# Designing a nanobody against a putative 3-methyladenine DNA glycosylase

Target, from a Bacillota bacterium: MKKPVQYRSIDVNSYLRLKGIDPQEFVAGAKRLPRYFYARTALELAPDLLGLLLVHRTTHGITAGVITETEAYAGPEDKACHGYNMRRTCRNEAMYGPPGTAYVYFVYGMHYCFNVAAFRQGIPHAVLVRSVEPVIGEGIMHKRRNGRLPLASGPGRLCQAMGIGKQHNGADLITGSLYIAKPHESRIAHEFPMVTTARVGIDYAGEAKYYPWRFMFAPKQRDR

Starting nanobody, numbered sequentially along the chain: QVQLQESGGGLVQAGGSLRLSCAASGGAYWIRTMAWFRQAPGKAREFAAGISLRLGRTDYEDSVKGRFTISRDNAKNTMYLQMNSLKPEDTAVYYCAAIEITLLNGFSREELYDYWGKGTQVTVSS

Backbone model:
Amino acid sequence: MKKPVQYRSIDVNSYLRLKGIDPQEFVAGAKRLPRYFYARTALELAPDLLGLLLVHRTTHGITAGVITETEAYAGPEDKACHGYNMRRTCRNEAMYGPPGTAYVYFVYGMHYCFNVAAFRQGIPHAVLVRSVEPVIGEGIMHKRRNGRLPLASGPGRLCQAMGIGKQHNGADLITGSLYIAKPHESRIAHEFPMVTTARVGIDYAGEAKYYPWRFMFAPKQRDR
Amino acid sequence: QVQLQESGGGLVQAGGSLRLSCAASGGAYWIRTMAWFRQAPGKAREFAAGISLRLGRTDYEDSVKGRFTISRDNAKNTMYLQMNSLKPEDTAVYYCAAIEITLLNGFSREELYDYWGKGTQVTVSS
Repeated sequence: MKKPVQYRSIDVNSYLRLKGIDPQEFVAGAKRLPRYFYARTALELAPDLLGLLLVHRTTHGITAGVITETEAYAGPEDKACHGYNMRRTCRNEAMYGPPGTAYVYFVYGMHYCFNVAAFRQGIPHAVLVRSVEPVIGEGIMHKRRNGRLPLASGPGRLCQAMGIGKQHNGADLITGSLYIAKPHESRIAHEFPMVTTARVGIDYAGEAKYYPWRFMFAPKQRDR
Repeated sequence: QVQLQESGGGLVQAGGSLRLSCAASGGAYWIRTMAWFRQAPGKAREFAAGISLRLGRTDYEDSVKGRFTISRDNAKNTMYLQMNSLKPEDTAVYYCAAIEITLLNGFSREELYDYWGKGTQVTVSS
């Protein structure tokens, strides 16, 4: 049985090398995003995160990657959202925080998921960050991933690679050591087309499972 | 710095058409939403049409719906406003505006737009 054609992940480091951009300067020159950037609905925020840097500064060093895949969870109207119908629990309390609050939860038997609270405090919109392409700190990421590849494609892998866990739940992306930043003069979001698809793993969500609220950079298509 | 340059304004007879262009330059790779606002003589500036560039959502002020069409050229970083069936009340300076976030609603909120062109005059004669 033939395997389907497989798309490659974005090769951010090849892009940076071709443009003569030092990855350390690319990350160091990026500007941390202010709260008003997150103060939009999940559907507005999710596509705008593509091409931005997720950065985690620790005592063991810095890990950073370009966000390549997100999903929007549109709060009380969205049957796939943890905050559907204004449901509020100890687990999802961070979703009700100010926009730019990290919402990190554990999927039992699986992995952590990193989300960003969006829109307004008290209204549970969130964006799930599902993948990053590593830019700096790959050695640290490899150690955390026990040498497994891919390093950070997928929500669990990205959290493990970047050292994101339960202690980051409720963290403020505006002031904390985990944050999102806009690279200076980067054409990454312009260079790689965006595609939309249905969200992953939400079969329980009725009609919402068909909504095209997953946003990702299309890998280069092999045209042979 | 991002710069916006409008073109295509001029004098046209009622019932006629014009096409406005707004070119974004100066490292405009992060522009996500663009809009047209207009200011008639003696009036406040008001929203005419807006577009979210990557998602393609558009919105129009009620008085221009069905007559105006906003669009974009993906390759040229340029937004257009096709204005058909023009009326004397469409006479105004038309301003291009832009911001580096995606909007799906609230396009008319003038305070959200960080970048503005100098405007182009549209005059519709009776």

All structures and outcomes here are model predictions, so experiments might show different effects on binding.

## Variant 1

Problem: What does leucine in place of the binder's Arg54, in CDR2, do?

Solution: The variant comes out far behind in the prediction. Arg54 hydrogen-bonds to the backbone of target Pro47 and lies against Met194, whereas with leucine no reliable binding pose emerges. Leucine is shorter and its side chain cannot donate that bond, which may explain the loss.

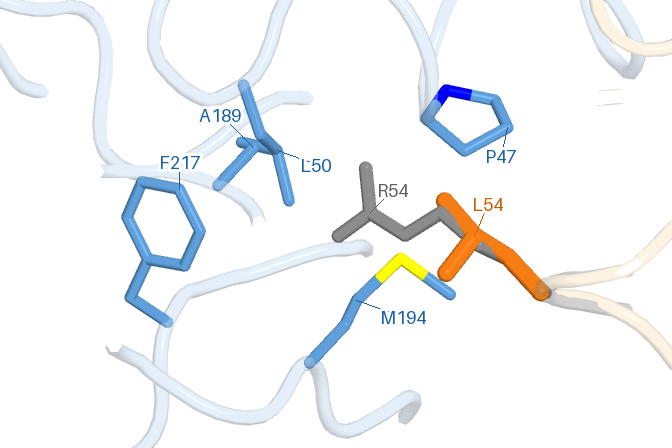
Leucine in place of Arg54, overlaid on the earlier pose near target Pro47 and Met194, with the old side chain gray, the new orange and target residues blue. Here and below, any dashes link polar atoms that lie close in one sampled model; the discussion ignores those that don't recur across predictions.

## Variant 2

Problem: How does tyrosine in place of the binder's Trp30, in CDR1, fare?

Solution: It is far inferior by the score. Trp30 rests against target Leu52, Lys182, Pro183 and Ala189, but the variant cannot be placed with confidence. A single ring probably covers too little of this patch.

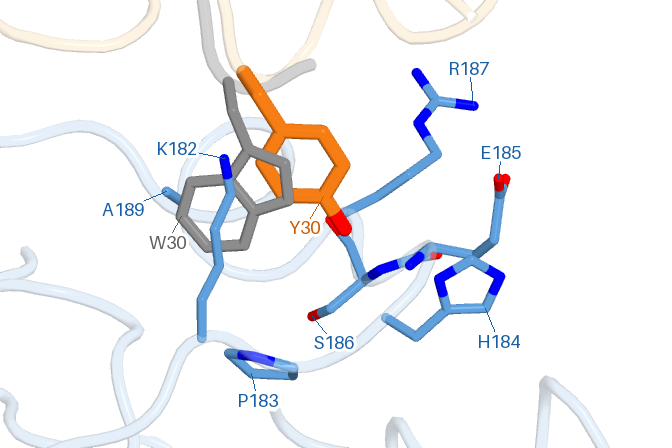
Tyrosine in place of Trp30, overlaid on the earlier pose near target Lys182, Pro183 and Ala189.

## Variant 3

Problem: What follows from alanine in place of the binder's Ile99, in CDR3?

Solution: This variant comes out ahead in the prediction and becomes the parent sequence. Neither side chain touches the target consistently, so contacts do not explain the gain.

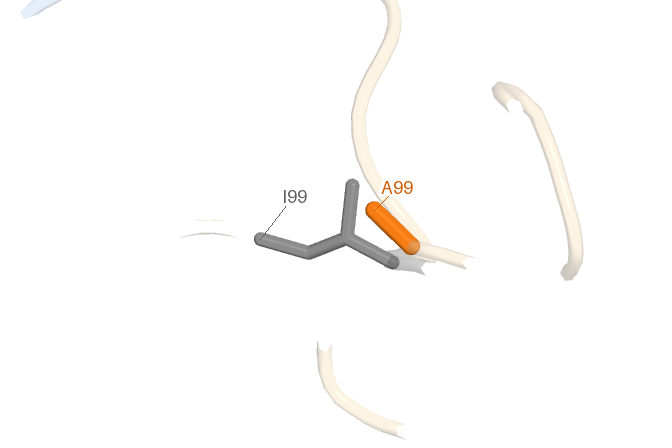
Alanine in place of Ile99, with no target residue near enough to draw.

## Variant 4

Problem: What happens with aspartate in place of Glu100 and asparagine in place of both Leu103 and Leu104, all in the binder's CDR3?

Solution: The prediction puts it far behind, without a dependable pose. In the parent sequence, Glu100 forms a salt bridge with target Lys182, Leu103 grazes Glu44, and Leu104 sits against Leu43 and Glu44. Shortening the acid or losing nonpolar surface could each hurt, but their effects cannot be separated.

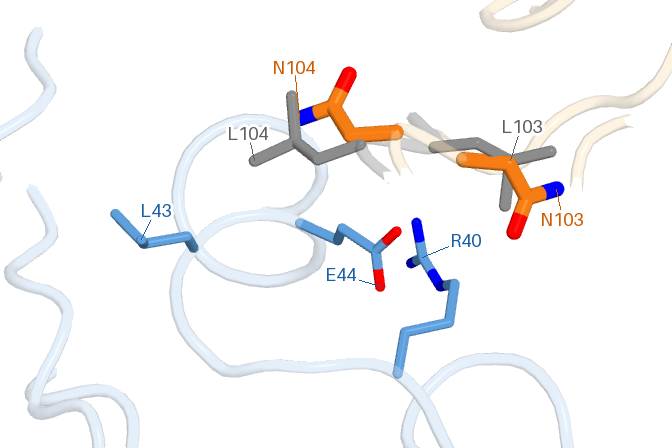
Asparagine in place of Leu103 and Leu104, near target Arg40, Leu43 and Glu44.

## Variant 5

Problem: What is the effect of serine in place of the binder's Gly106, in CDR3?

Solution: By the score, the variant is inferior. Glycine has no lasting target contact, and serine only brushes target Glu44. The contacts offer no clear reason for the decline.

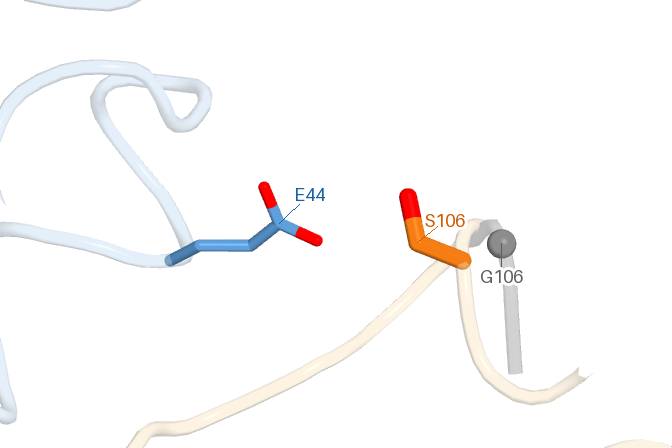
Serine in place of Gly106, near target Glu44.

## Variant 6

Problem: How does the binder fare with phenylalanine in place of Tyr29, histidine in place of Arg32 and lysine in place of Leu104?

Solution: It falls far behind in the prediction, and its placement becomes uncertain. In the parent sequence, CDR1's Tyr29 lies against target Arg187 and His190, Arg32 forms a salt bridge with Asp48, and Leu104 meets Leu43 and Glu44. Histidine is usually neutral and lysine brings charge to a partly nonpolar contact, but no single replacement can be blamed.

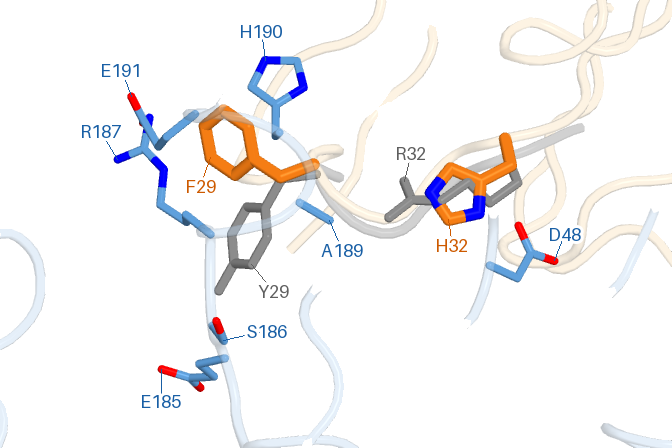
Phenylalanine in place of Tyr29 and histidine in place of Arg32, near target Asp48, Arg187 and His190.

## Variant 7

Problem: What comes of valine in place of Ile101, serine in place of Gly106 and leucine in place of Asp114, all in the binder's CDR3?

Solution: The combination is superior by the score and becomes the parent sequence. Val101 keeps isoleucine's packing against target Phe37 and Arg40, Ser106 now hydrogen-bonds to target Glu44, and position 114 still has no persistent contact.

Elsewhere, binder Arg109 gains a hydrogen bond to the backbone of target Ala39, and binder Leu112 settles against target Tyr36, while binder Trp30 loses target Pro183. CDR3 may be seated better. Since Ser106 alone is unfavorable, the gain appears to need one or both of the other replacements.

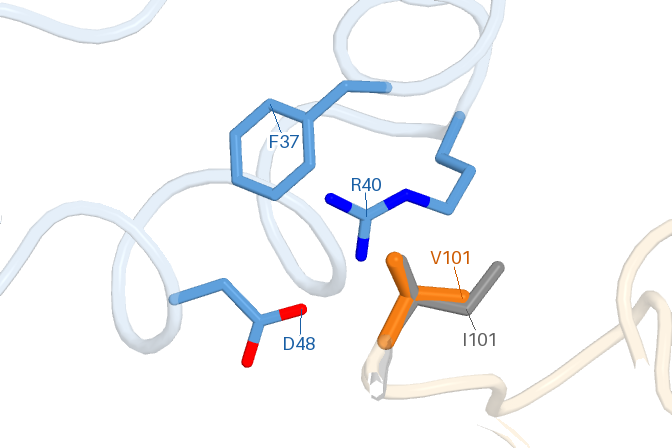
Valine in place of Ile101, near target Phe37, Arg40 and Asp48.

## Variant 8

Problem: What does glutamine in place of the binder's Trp30 do?

Solution: The variant lands far behind in the prediction. Trp30 now packs against target Leu52, Lys182 and Ser186, while glutamine yields no trustworthy pose. Together with the tyrosine result, this suggests that the site needs tryptophan's broad double ring.

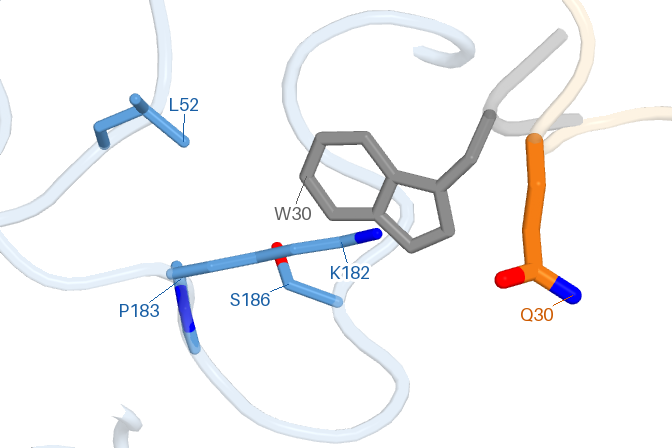
Glutamine in place of Trp30, overlaid on the earlier pose near target Leu52, Lys182 and Ser186.

## Variant 9

Problem: How does glutamate in place of the binder's Tyr29 compare?

Solution: It is inferior by the score. Tyrosine spreads across target Glu185, Ser186, Arg187 and His190, whereas glutamate retains only Arg187, adding a salt bridge to it. The charge pair apparently cannot make up for the ring's wider coverage.

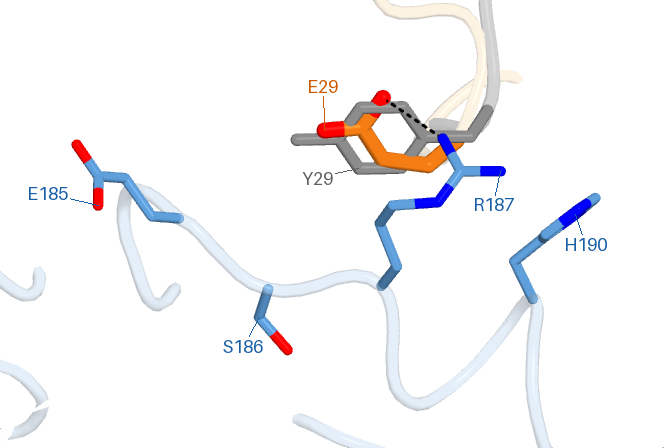
Glutamate in place of Tyr29, near target Glu185, Ser186, Arg187 and His190.

## Variant 10

Problem: What happens to the binder with histidine in place of Arg32, tyrosine in place of Leu55 and proline in place of Val101?

Solution: It comes out far behind in the prediction, and the pose shifts. In CDR2, Tyr55 packs against target Phe215, which leucine only skims. However, His32 loses arginine's now faint contact with target Asp48 and Ala189, and Pro101 loses valine's packing on Phe37 and Arg40.

Binder Ser106, Arg109 and Leu112 also let go of target Glu44, Ala39 and Tyr36, respectively. Proline's constrained backbone could distort CDR3, though this variant does not isolate it.

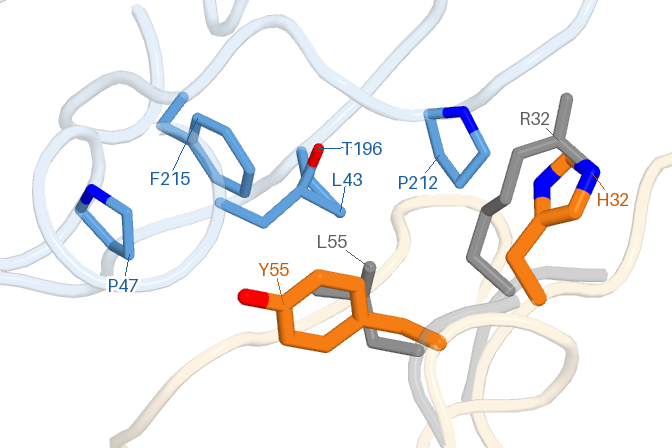
Tyrosine in place of Leu55 and histidine in place of Arg32, with the old binder overlaid on the new pose and target Leu43, Pro47 and Phe215 drawn.

## Variant 11

Problem: What follows from tyrosine in place of the binder's Thr102, in CDR3?

Solution: By the score it is far inferior, with no credible pose. Thr102 hydrogen-bonds through its backbone to target Arg40 and Asp48, bonds again to Asp48 through its hydroxyl, and lies against Glu44. Tyrosine's hydroxyl sits much farther out, on a ring that probably crowds the site.

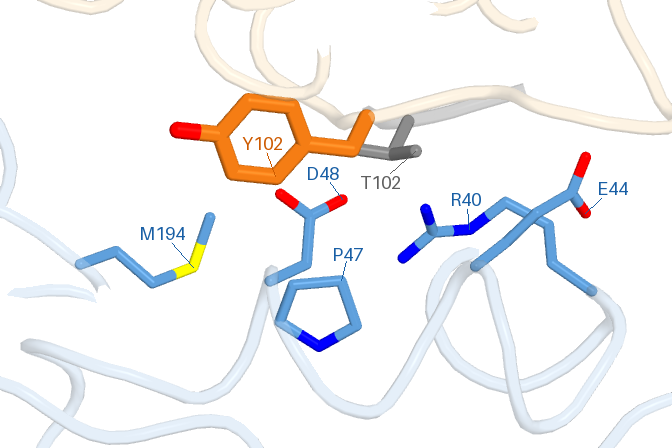
Tyrosine in place of Thr102, near target Arg40, Glu44 and Asp48.

## Variant 12

Problem: How does the binder fare with aspartate in place of Arg54, lysine in place of Leu104 and glutamate in place of Ser106?

Solution: The prediction leaves it far behind and finds no secure placement. In the parent sequence, Arg54 forms a salt bridge with target Asp48 alongside its Pro47 and Met194 contacts, Leu104 rests on Leu43 and Glu44, and Ser106 bonds to Glu44. The new acids would face the target's own acids, so repulsion is plausible, although lysine may also contribute.

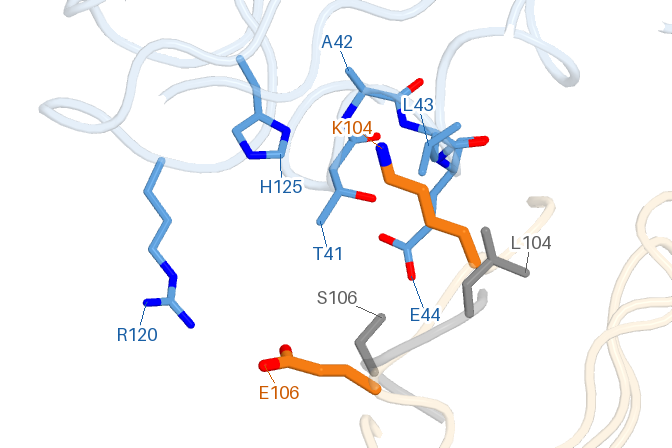
Lysine in place of Leu104 and glutamate in place of Ser106, overlaid on the earlier pose near target Leu43 and Glu44.

## Variant 13

Problem: What does tryptophan in place of the binder's Thr102 do?

Solution: This variant is far inferior by the score. Threonine's hydrogen bonds to target Arg40 and Asp48 give way to an unresolved pose. As with tyrosine, a bulky ring seems to prevent the close approach these bonds require.

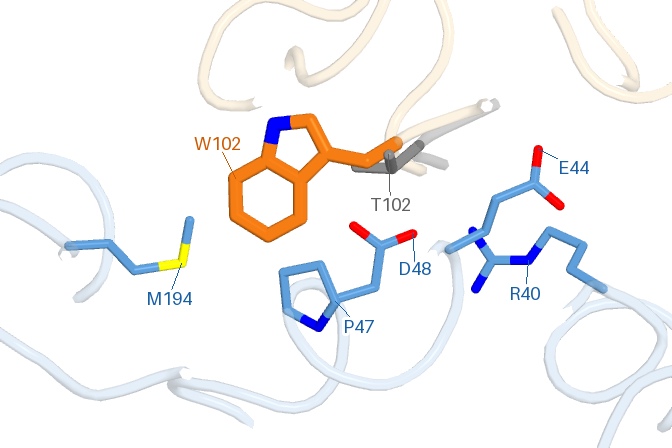
Tryptophan in place of Thr102, near target Arg40, Glu44 and Asp48.

## Variant 14

Problem: What comes of threonine in place of Tyr29, tyrosine in place of Arg32 and serine in place of Asn105 in the binder?

Solution: The variant comes out behind in the prediction. Of Tyr29's target partners, Thr29 keeps only Arg187. Tyr32 packs against target Asp48, which Arg32 merely grazes, while binder Arg54 loses its salt bridge to that residue. In CDR3, Ser105 preserves asparagine's backbone hydrogen bond to target Glu44. Reduced coverage at position 29 echoes the glutamate result, but the lost bridge could matter too.

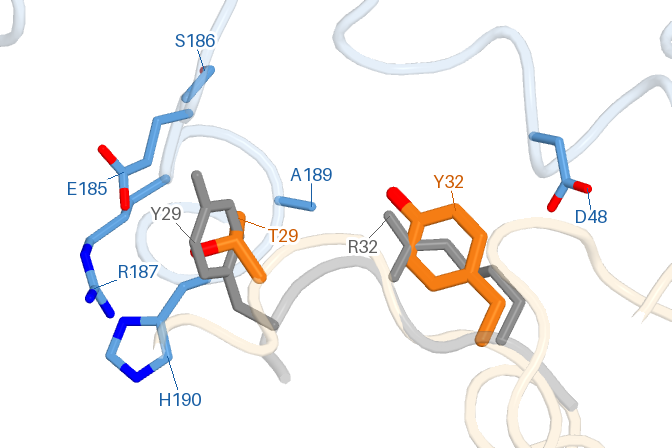
Threonine in place of Tyr29 and tyrosine in place of Arg32, near target Asp48, Arg187 and His190.

## The best design

Variant 7 is the best overall, carrying Ala99, Val101, Ser106 and Leu114. It comes out ahead of the starting nanobody in the prediction, and its modelled interface is moderately confident.

Final sequence: QVQLQESGGGLVQAGGSLRLSCAASGGAYWIRTMAWFRQAPGKAREFAAGISLRLGRTDYEDSVKGRFTISRDNAKNTMYLQMNSLKPEDTAVYYCAAAEVTLLNSFSREELYLYWGKGTQVTVSS

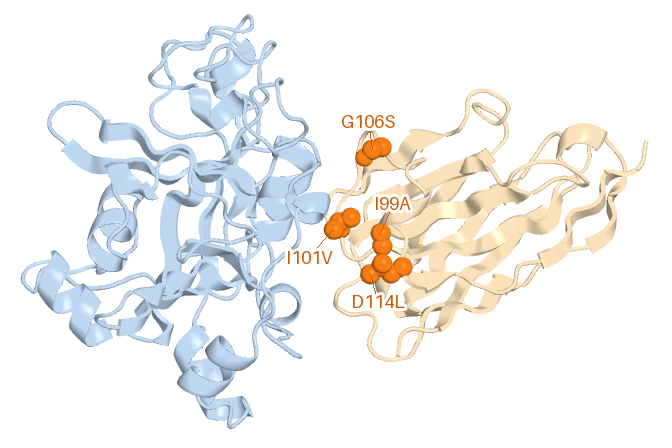
The final complex, with the target pale blue, the binder pale orange and side chains that differ from the start as orange spheres.

## What this target wants

The predictions favor a CDR3 fitted against the target's largely helical stretch from Tyr36 to Asp48. Small, polar Thr102 bonds to target Arg40 and Asp48, flanked by nonpolar Val101 on target Phe37 and Leu104 on target Leu43. Binder residues 104 and 105 reach target Glu44 through their backbones, joined by Ser106, which is favored only in combination. Binder Arg109 and Leu112 extend the interface to target Ala39 and Tyr36, while the long acid Glu100 pairs with target Lys182.

In CDR1, the predictions favor broad rings: Trp30 against target Leu52 and Lys182, and Tyr29 across target Arg187 and His190. In CDR2, they favor a long, positive hydrogen-bond donor, Arg54, beside target Pro47 and Asp48.

They disfavor smaller side chains at binder position 30, glutamate at 29, leucine at 54 and bulky rings at 102. Proline at 101, polar or charged residues at 104, and acids facing target Glu44 or Asp48 also look risky, though that evidence comes only from combined replacements.